This site on peptidyl-tRNA hydrolase 2, mitochondrial-like, from Myxine glutinosa posed a mixed chemical problem. Its helical surface offered small nonpolar side chains alongside lysines and arginines, so a binder had to bury the former while accommodating the charge of the latter. All structures and binding effects described here were predictions from computer-generated interfaces, not measurements.

Target sequence: MVIRTIDMASTIRAREDGEEKLVLVVRSDLGMRKGKVAAQCAHAAVSAYKRAALHNAEGLQRWEHRGQPKEVLRAQDEKALSYLLTHARILGLQVSPVDDTLRTLIAPGSCTVLGIGPGAAGIIDIVTGHLNRY

Starting design, a 94-residue minibinder: MTVKEFIDELLGEYFNKKQEKKLIKLLKKAAKKGDPDALINAMGDVYDEQEDEEKDEENAGKRLFSKKFLKNMIGKIVDIYLESKIELDKMKNQ

Here is the predicted structure of the unmutated complex.
Amino acid sequence: MVIRTIDMASTIRAREDGEEKLVLVVRSDLGMRKGKVAAQCAHAAVSAYKRAALHNAEGLQRWEHRGQPKEVLRAQDEKALSYLLTHARILGLQVSPVDDTLRTLIAPGSCTVLGIGPGAAGIIDIVTGHLNRY
Amino acid sequence: MTVKEFIDELLGEYFNKKQEKKLIKLLKKAAKKGDPDALINAMGDVYDEQEDEEKDEENAGKRLFSKKFLKNMIGKIVDIYLESKIELDKMKNQ
Repeated sequence: MVIRTIDMASTIRAREDGEEKLVLVVRSDLGMRKGKVAAQCAHAAVSAYKRAALHNAEGLQRWEHRGQPKEVLRAQDEKALSYLLTHARILGLQVSPVDDTLRTLIAPGSCTVLGIGPGAAGIIDIVTGHLNRY
Repeated sequence: MTVKEFIDELLGEYFNKKQEKKLIKLLKKAAKKGDPDALINAMGDVYDEQEDEEKDEENAGKRLFSKKFLKNMIGKIVDIYLESKIELDKMKNQ
């Protein structure tokens, strides 16, 4: 009970301190041109929207009401994205990986962008706060 | 539906009129195929084509890629995708 109460207070404070945001993590090792980056990020954002509509409708509504705040960050490679995906899932965040199904840059099925959220900014920062902005 | 007005309002800051004509054509093509994801890919391709065609010094300064520009462009693309999907669903249900 006490341990759970402390955990809930930290969770509540994170939600109250931070608004919802969507983070889009782009692999820096693929050399994607800026238009391709924008397209892959848009695919991730649409997928994140659809997932949030099913699994976090209240968070989605807050995020939309506040102007759909987004951050675009970079990660070194696919291994880094995989670690972020696992970490985000452990914290209960929605994740939306995007792959290059058209095989324009890399092998089919490889993740190019990872969407995290929309969700509490403070919780998302635990996963992505160390990353550089794109 | 006023596709041109829709595109002008949502994309006018990021694409020139030549690019908007390409995007209108691609949106109509995507509507026929029922493939709204193709619009997202086309907007990325059209942006990259412009960068290649307009790599002159006069335009380079006006189109410097920034973190704010990327975020705004992603937001506009998502809005267009959601609107076009709604329009495509209406056309299929008629």

At the start, binder helix 3 lay against the target from R33 to H43. Helix 4 ran along the target's A38, A42 and V46, and its first turn reached R133 and Y134. Each variant was made from the best design so far and compared with it. Edits always refer to binder positions.

## Variant 1: K67S+I74V

Both edits fell in binder helix 4, where K67 had rested against target R133 and I74 against target L24, A38 and C41. The K67S+I74V variant was predicted to bind the target far better, and it became the best design so far.

S67 hydrogen-bonded to the backbone of target V72 and touched target Y134. V74 kept target A38 and C41, exchanging L24 for A42. Removing a positive charge beside an arginine may have helped, as may shortening a buried side chain, but this variant alone could not apportion the credit.

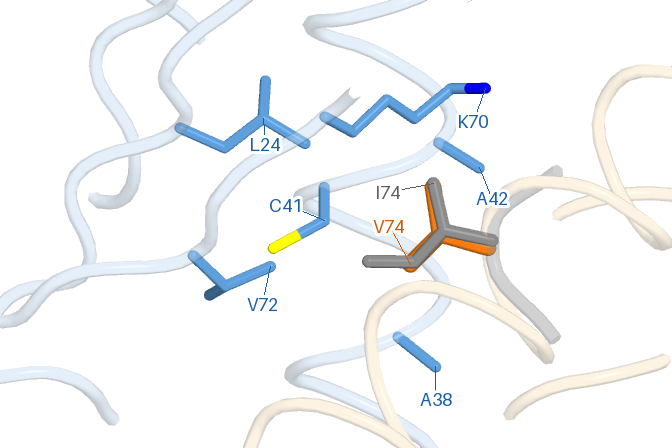
Close-up of I74V, with the old side chain in gray, the new one in orange and target residues L24, A38, C41, A42, K70 and V72 in blue. Each close-up shows one of several predicted models, with close polar atoms joined by dashes; the text follows the consensus of the predictions, so the two can differ.

## Variant 2: S66T

Binder S66, in the loop just before helix 4, had no lasting contact with the target. Incorporating S66T was predicted to boost affinity, and the edit was carried forward.

T66 made no persistent contact either, so the interface did not explain the gain. The branched threonine might have steadied the loop at the start of the helix.

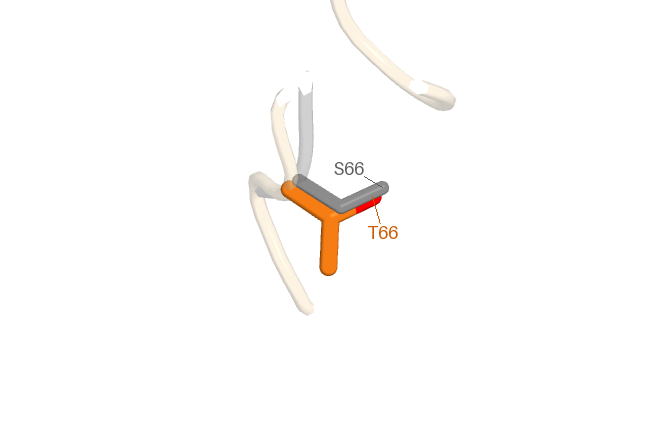
Close-up of S66T, with no target residue near enough to be drawn.

## Variant 3: S67K

This edit restored the original lysine in place of binder S67, which had bonded to the backbone of target V72 and touched Y134. In silico, the S67K variant's affinity declined sharply relative to the best design so far, and serine stayed.

K67 lay against target R133 and Y134 without the backbone hydrogen bond. Binder F65 lost touch with target Y134, and binder K55 sat near the like charge of target R33. The reversion isolated position 67, suggesting that a small hydroxyl suited this spot much better than a long cation beside an arginine.

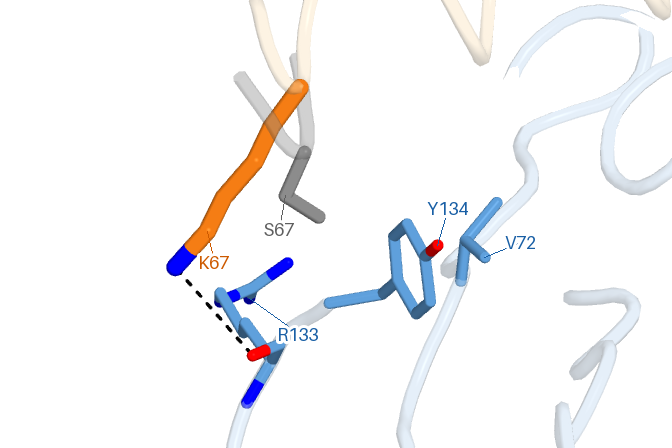
Close-up of S67K with target V72, R133 and Y134.

## Variant 4: D48P+D52L

In binder helix 3, D48 had touched target R33 and G35, made a backbone hydrogen bond with R33, and bonded to the backbone of G35 and K36. Binder D52 had formed a salt bridge with the same arginine. With D48P+D52L, predicted binding deteriorated greatly, and the pair was discarded.

The model could not place this variant reliably, so its contacts were unknown. Neither new side chain could form hydrogen bonds or salt bridges, and proline may also have distorted the helix. Either edit, or both, could have been responsible.

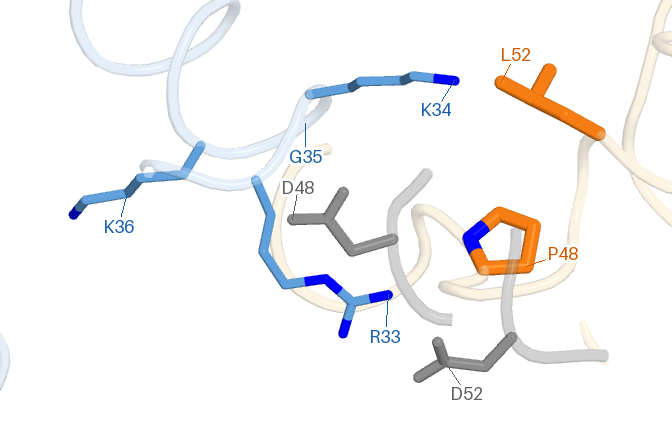
Close-up of D48P+D52L laid onto the earlier design's pose, with target R33, K34, G35 and K36.

## Variant 5: M73L

Binder M73, in helix 4, had leaned on target A38. The modelling suggested that M73L left affinity for the target higher, and this variant became the best design so far.

L73 touched the same alanine, so no new partner accounted for the gain. Leucine has fewer rotatable bonds than methionine and favors helices, so it may have covered the small methyl group at a lower cost in flexibility.

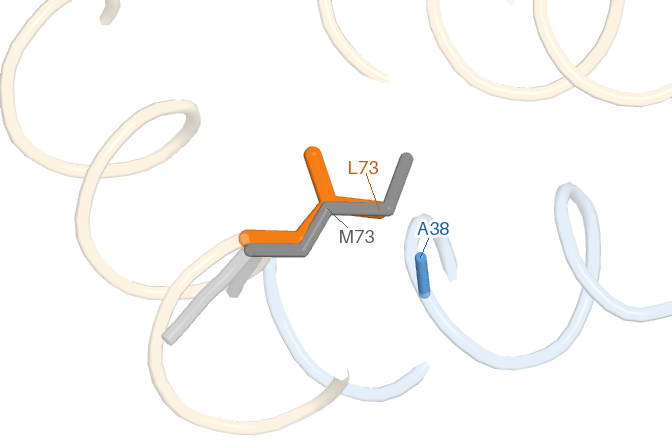
Close-up of M73L with target A38.

## Variant 6: Y47K

Binder Y47, in helix 3, had lain across target K34 and G35. The computed verdict on Y47K was strongly destabilizing for binding, and tyrosine was retained.

K47 reached only target G35, and elsewhere binder S67 lost contact with target Y134. An aromatic ring can cover the hydrocarbon stem of a lysine such as target K34. Replacing it with another lysine probably gave up that surface and added repulsion on an already positive edge.

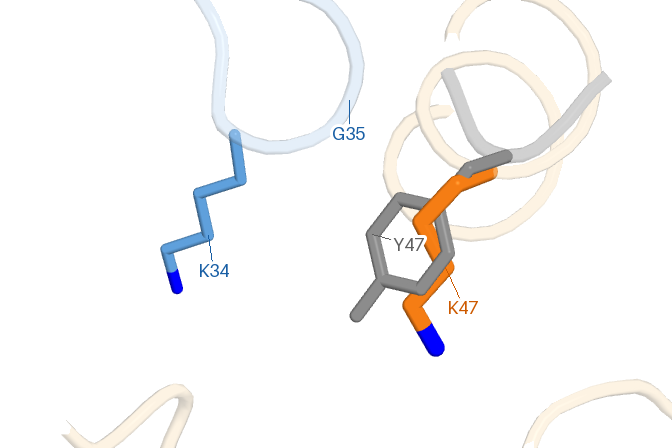
Close-up of Y47K with target K34 and G35.

## Variant 7: F65N

From the loop before helix 4, binder F65 had touched both target K34 and Y134. The F65N variant was expected to bind the target far worse and was not kept.

N65 held no consistent contact with the target. The phenyl ring had spanned two residues distant in the target's sequence, and a short polar amide apparently lacked the reach and nonpolar area to replace it.

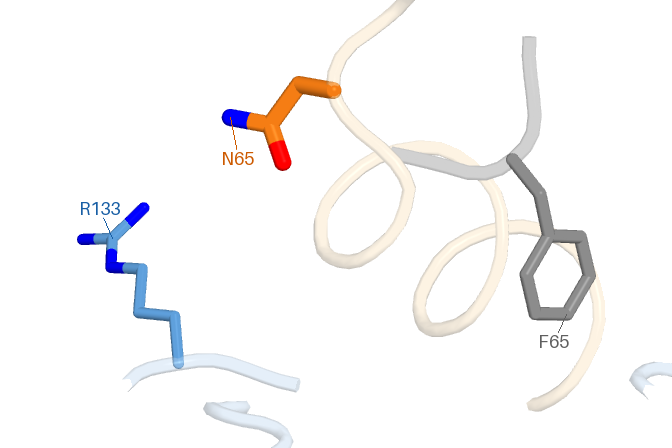
Close-up of F65N, with the old binder laid onto the new pose and target R133 drawn.

## Variant 8: V74I

This edit returned binder position 74 to isoleucine, replacing a valine that had nestled against target A38, C41 and A42. Incorporating V74I was predicted to reduce affinity, so valine remained.

I74 kept those partners and added target L24. However, binder S67 lost its hydrogen bond to target V72, and both S67 and binder F65 parted from target Y134. The extra carbon may have propped helix 4 away from the surface, gaining a local contact at the expense of others. Together with variant 3, this suggested that both edits in variant 1 had contributed.

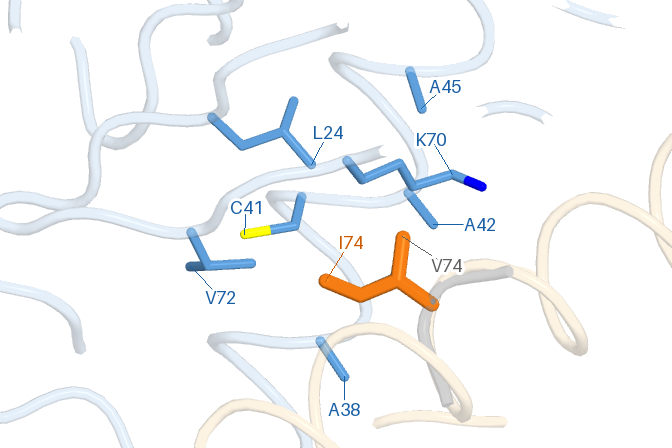
Close-up of V74I with target residues including L24, A38, C41, A42 and A45.

## Variant 9: D52N

Binder D52, in helix 3, had been paired with target R33 in a salt bridge. In silico, the D52N variant's affinity declined relative to the best design so far, and the edit was dropped.

N52 only grazed the arginine, although binder I77 picked up a contact with target A38. Asparagine is nearly the same size as aspartate but neutral, which pointed to the negative charge as the useful feature here.

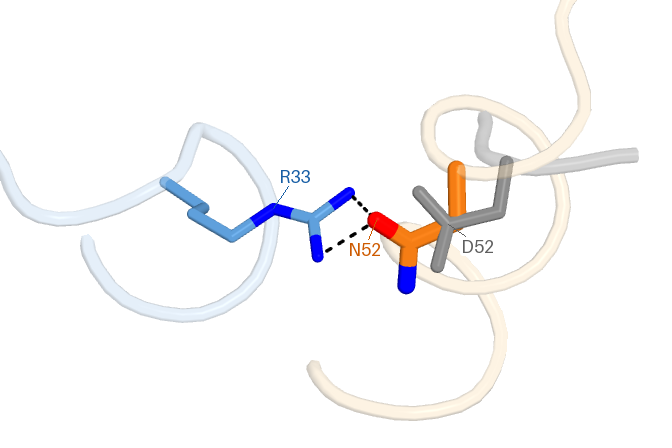
Close-up of D52N with target R33.

## Variant 10: G44V

Binder G44, in helix 3, had made only glancing contact with target G35, K36 and A39. With G44V, modelled binding deteriorated severely, and glycine stayed.

No dependable bound arrangement emerged for this variant. The likely cause was crowding: the glycine faced the target at close range, where a branched side chain would have had little room. Its sparse contacts had probably reflected its small size rather than an empty pocket.

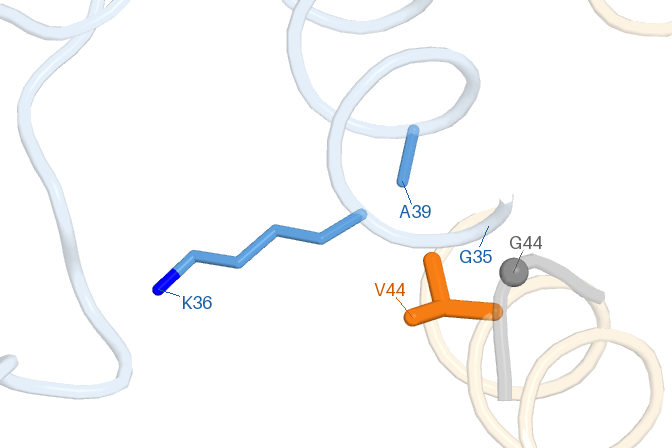
Close-up of G44V with target G35, K36 and A39.

## Variant 11: L82I

Binder L82, farther along helix 4, had rested on target Y49. It seemed from the prediction that L82I left affinity about where it was, and the best design so far kept its leucine.

I82 met the same tyrosine. This peripheral contact apparently accepted either isomer, with little regard for where the side chain branched.

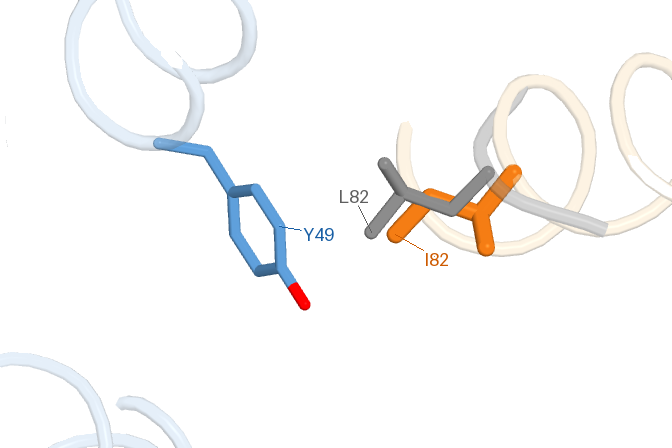
Close-up of L82I with target Y49.

## Variant 12: Y81L

In helix 4, binder Y81 had lain against target V46 and K50 and hydrogen-bonded to the lysine. Y81L was computed to be destabilizing for binding and was set aside.

L81 retained target V46 but lost K50 altogether. Tyrosine probably suited this boundary between nonpolar and charged surface because it offered a ring to the valine and a hydroxyl to the lysine.

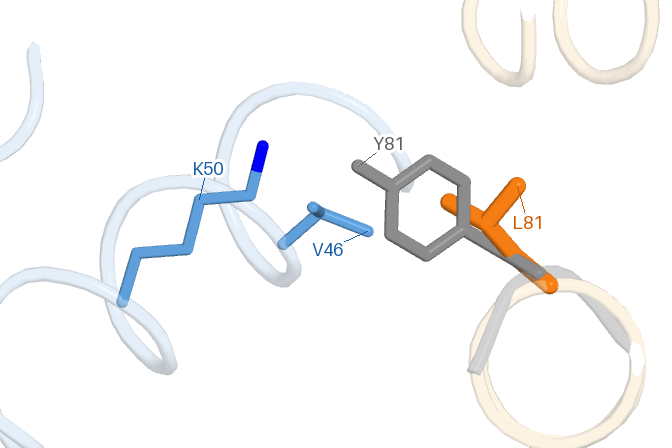
Close-up of Y81L with target V46 and K50.

## Variant 13: L73A

Binder L73, introduced in variant 5, had covered target A38. The L73A variant probably bound the target far worse, according to the model, and leucine was kept.

A73 no longer reached the target with any regularity, and binder S67 lost target Y134. Alanine also favors helices, so helix preference alone could not explain the results at this position. It seemed to need a nonpolar side chain long enough to reach target A38, as both methionine and leucine were.

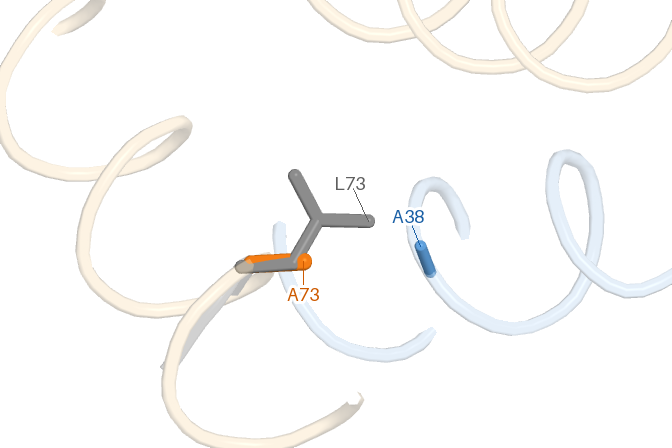
Close-up of L73A with target A38.

## Variant 14: D48S

Binder D48 had touched target R33 and G35, with a backbone hydrogen bond involving R33 and bonds to the backbone of G35 and K36. Incorporating D48S was expected to reduce affinity, and aspartate remained.

S48 preserved the hydrogen bonds with target R33 and G35 but lost the one to K36, along with the snug contact on G35. Binder E51 newly touched target K34. A carboxylate can accept bonds from successive backbone amides at the start of a helix, and a lone hydroxyl apparently did only part of that job.

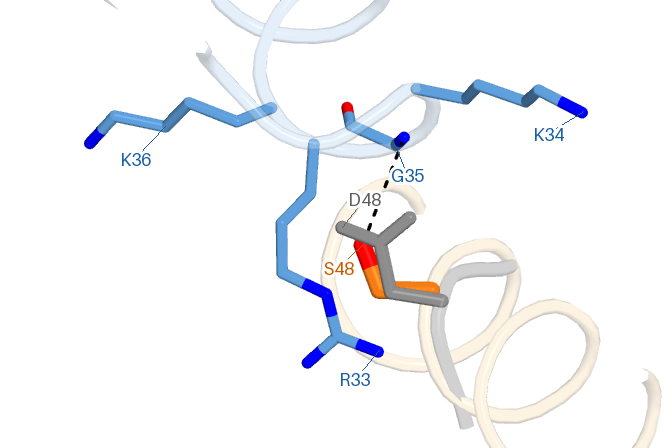
Close-up of D48S with target R33, K34, G35 and K36.

## Variant 15: K28L+K71E

Binder K28, in helix 2, had no regular target partner, while binder K71, in helix 4, had just brushed target K70 and V72. In silico, the K28L+K71E variant's affinity fell below that of the best design so far, and neither edit was adopted.

L28 stayed clear of the target. Binder E71 lay against target K70, E71 and V72, bonded to the V72 backbone and formed a salt bridge with target R133. Binder I77 also gained target A38, but binder F65 and S67 both lost target Y134. The new contacts may have displaced more valuable ones, although an effect of K28L on the binder's fold could not be excluded.

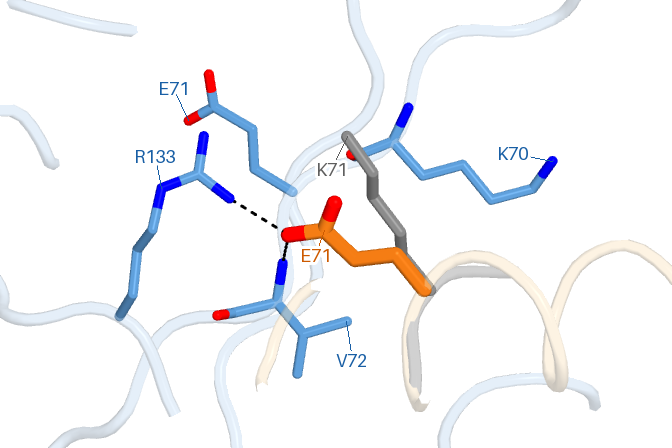
Close-up of K71E with target K70, E71, V72 and R133.

## Variant 16: K71R

This edit changed only binder K71, which had skimmed target K70 and V72. With K71R, predicted binding deteriorated sharply, and lysine was retained.

R71 pressed against target K70, and binder I77 gained target A38. Binder S67 lost target Y134, while binder L82 lost target Y49. A bulkier cation against a lysine may have shifted helix 4 enough to loosen both ends. Both variants at position 71 had engaged the target more closely there while giving up contacts elsewhere.

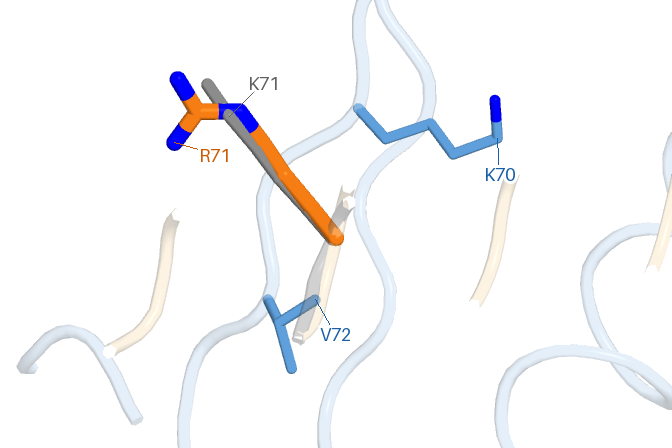
Close-up of K71R with target K70 and V72.

## The final design and what the site favored

The best design overall was variant 5, which carried S66T+K67S+M73L+I74V. It was predicted to bind far better than the start, and its interface was modelled with confidence.

Final sequence: MTVKEFIDELLGEYFNKKQEKKLIKLLKKAAKKGDPDALINAMGDVYDEQEDEEKDEENAGKRLFTSKFLKNLVGKIVDIYLESKIELDKMKNQ

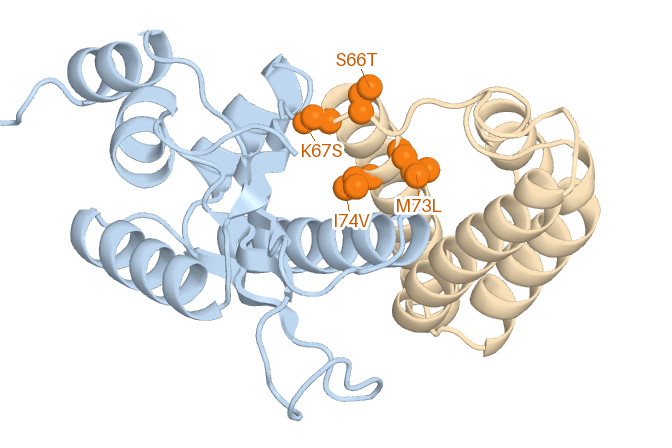
The whole final complex, with the target in pale blue, the binder in pale orange and the side chains that differ from the start as orange spheres.

On binder helix 3, the predictions favored glycine at 44, an aromatic ring at 47 over target K34 and G35, aspartate at 48 against the backbone of target G35 and K36, and a negative charge at 52 for target R33. In the loop, they favored phenylalanine at 65 between target K34 and Y134, and threonine at 66 for reasons the contacts left open.

On helix 4, they favored serine at 67 for the target V72 backbone, leucine at 73 and the compact valine at 74 around target A38, and tyrosine at 81 for target V46 and K50. Position 82 accepted leucine or isoleucine. Binder D37, I40, N41, L70, I77 and V78 also lined the interface but were never varied.

The predictions argued against lysine at 47 or 67 and arginine at 71, all beside positive target residues, and against extra bulk at 44 or 74, a short side chain at 73, or loss of the aspartates. Several variants with weaker predicted binding had lost contact with target Y134, so preserving that corner appeared more useful than adding contacts nearby.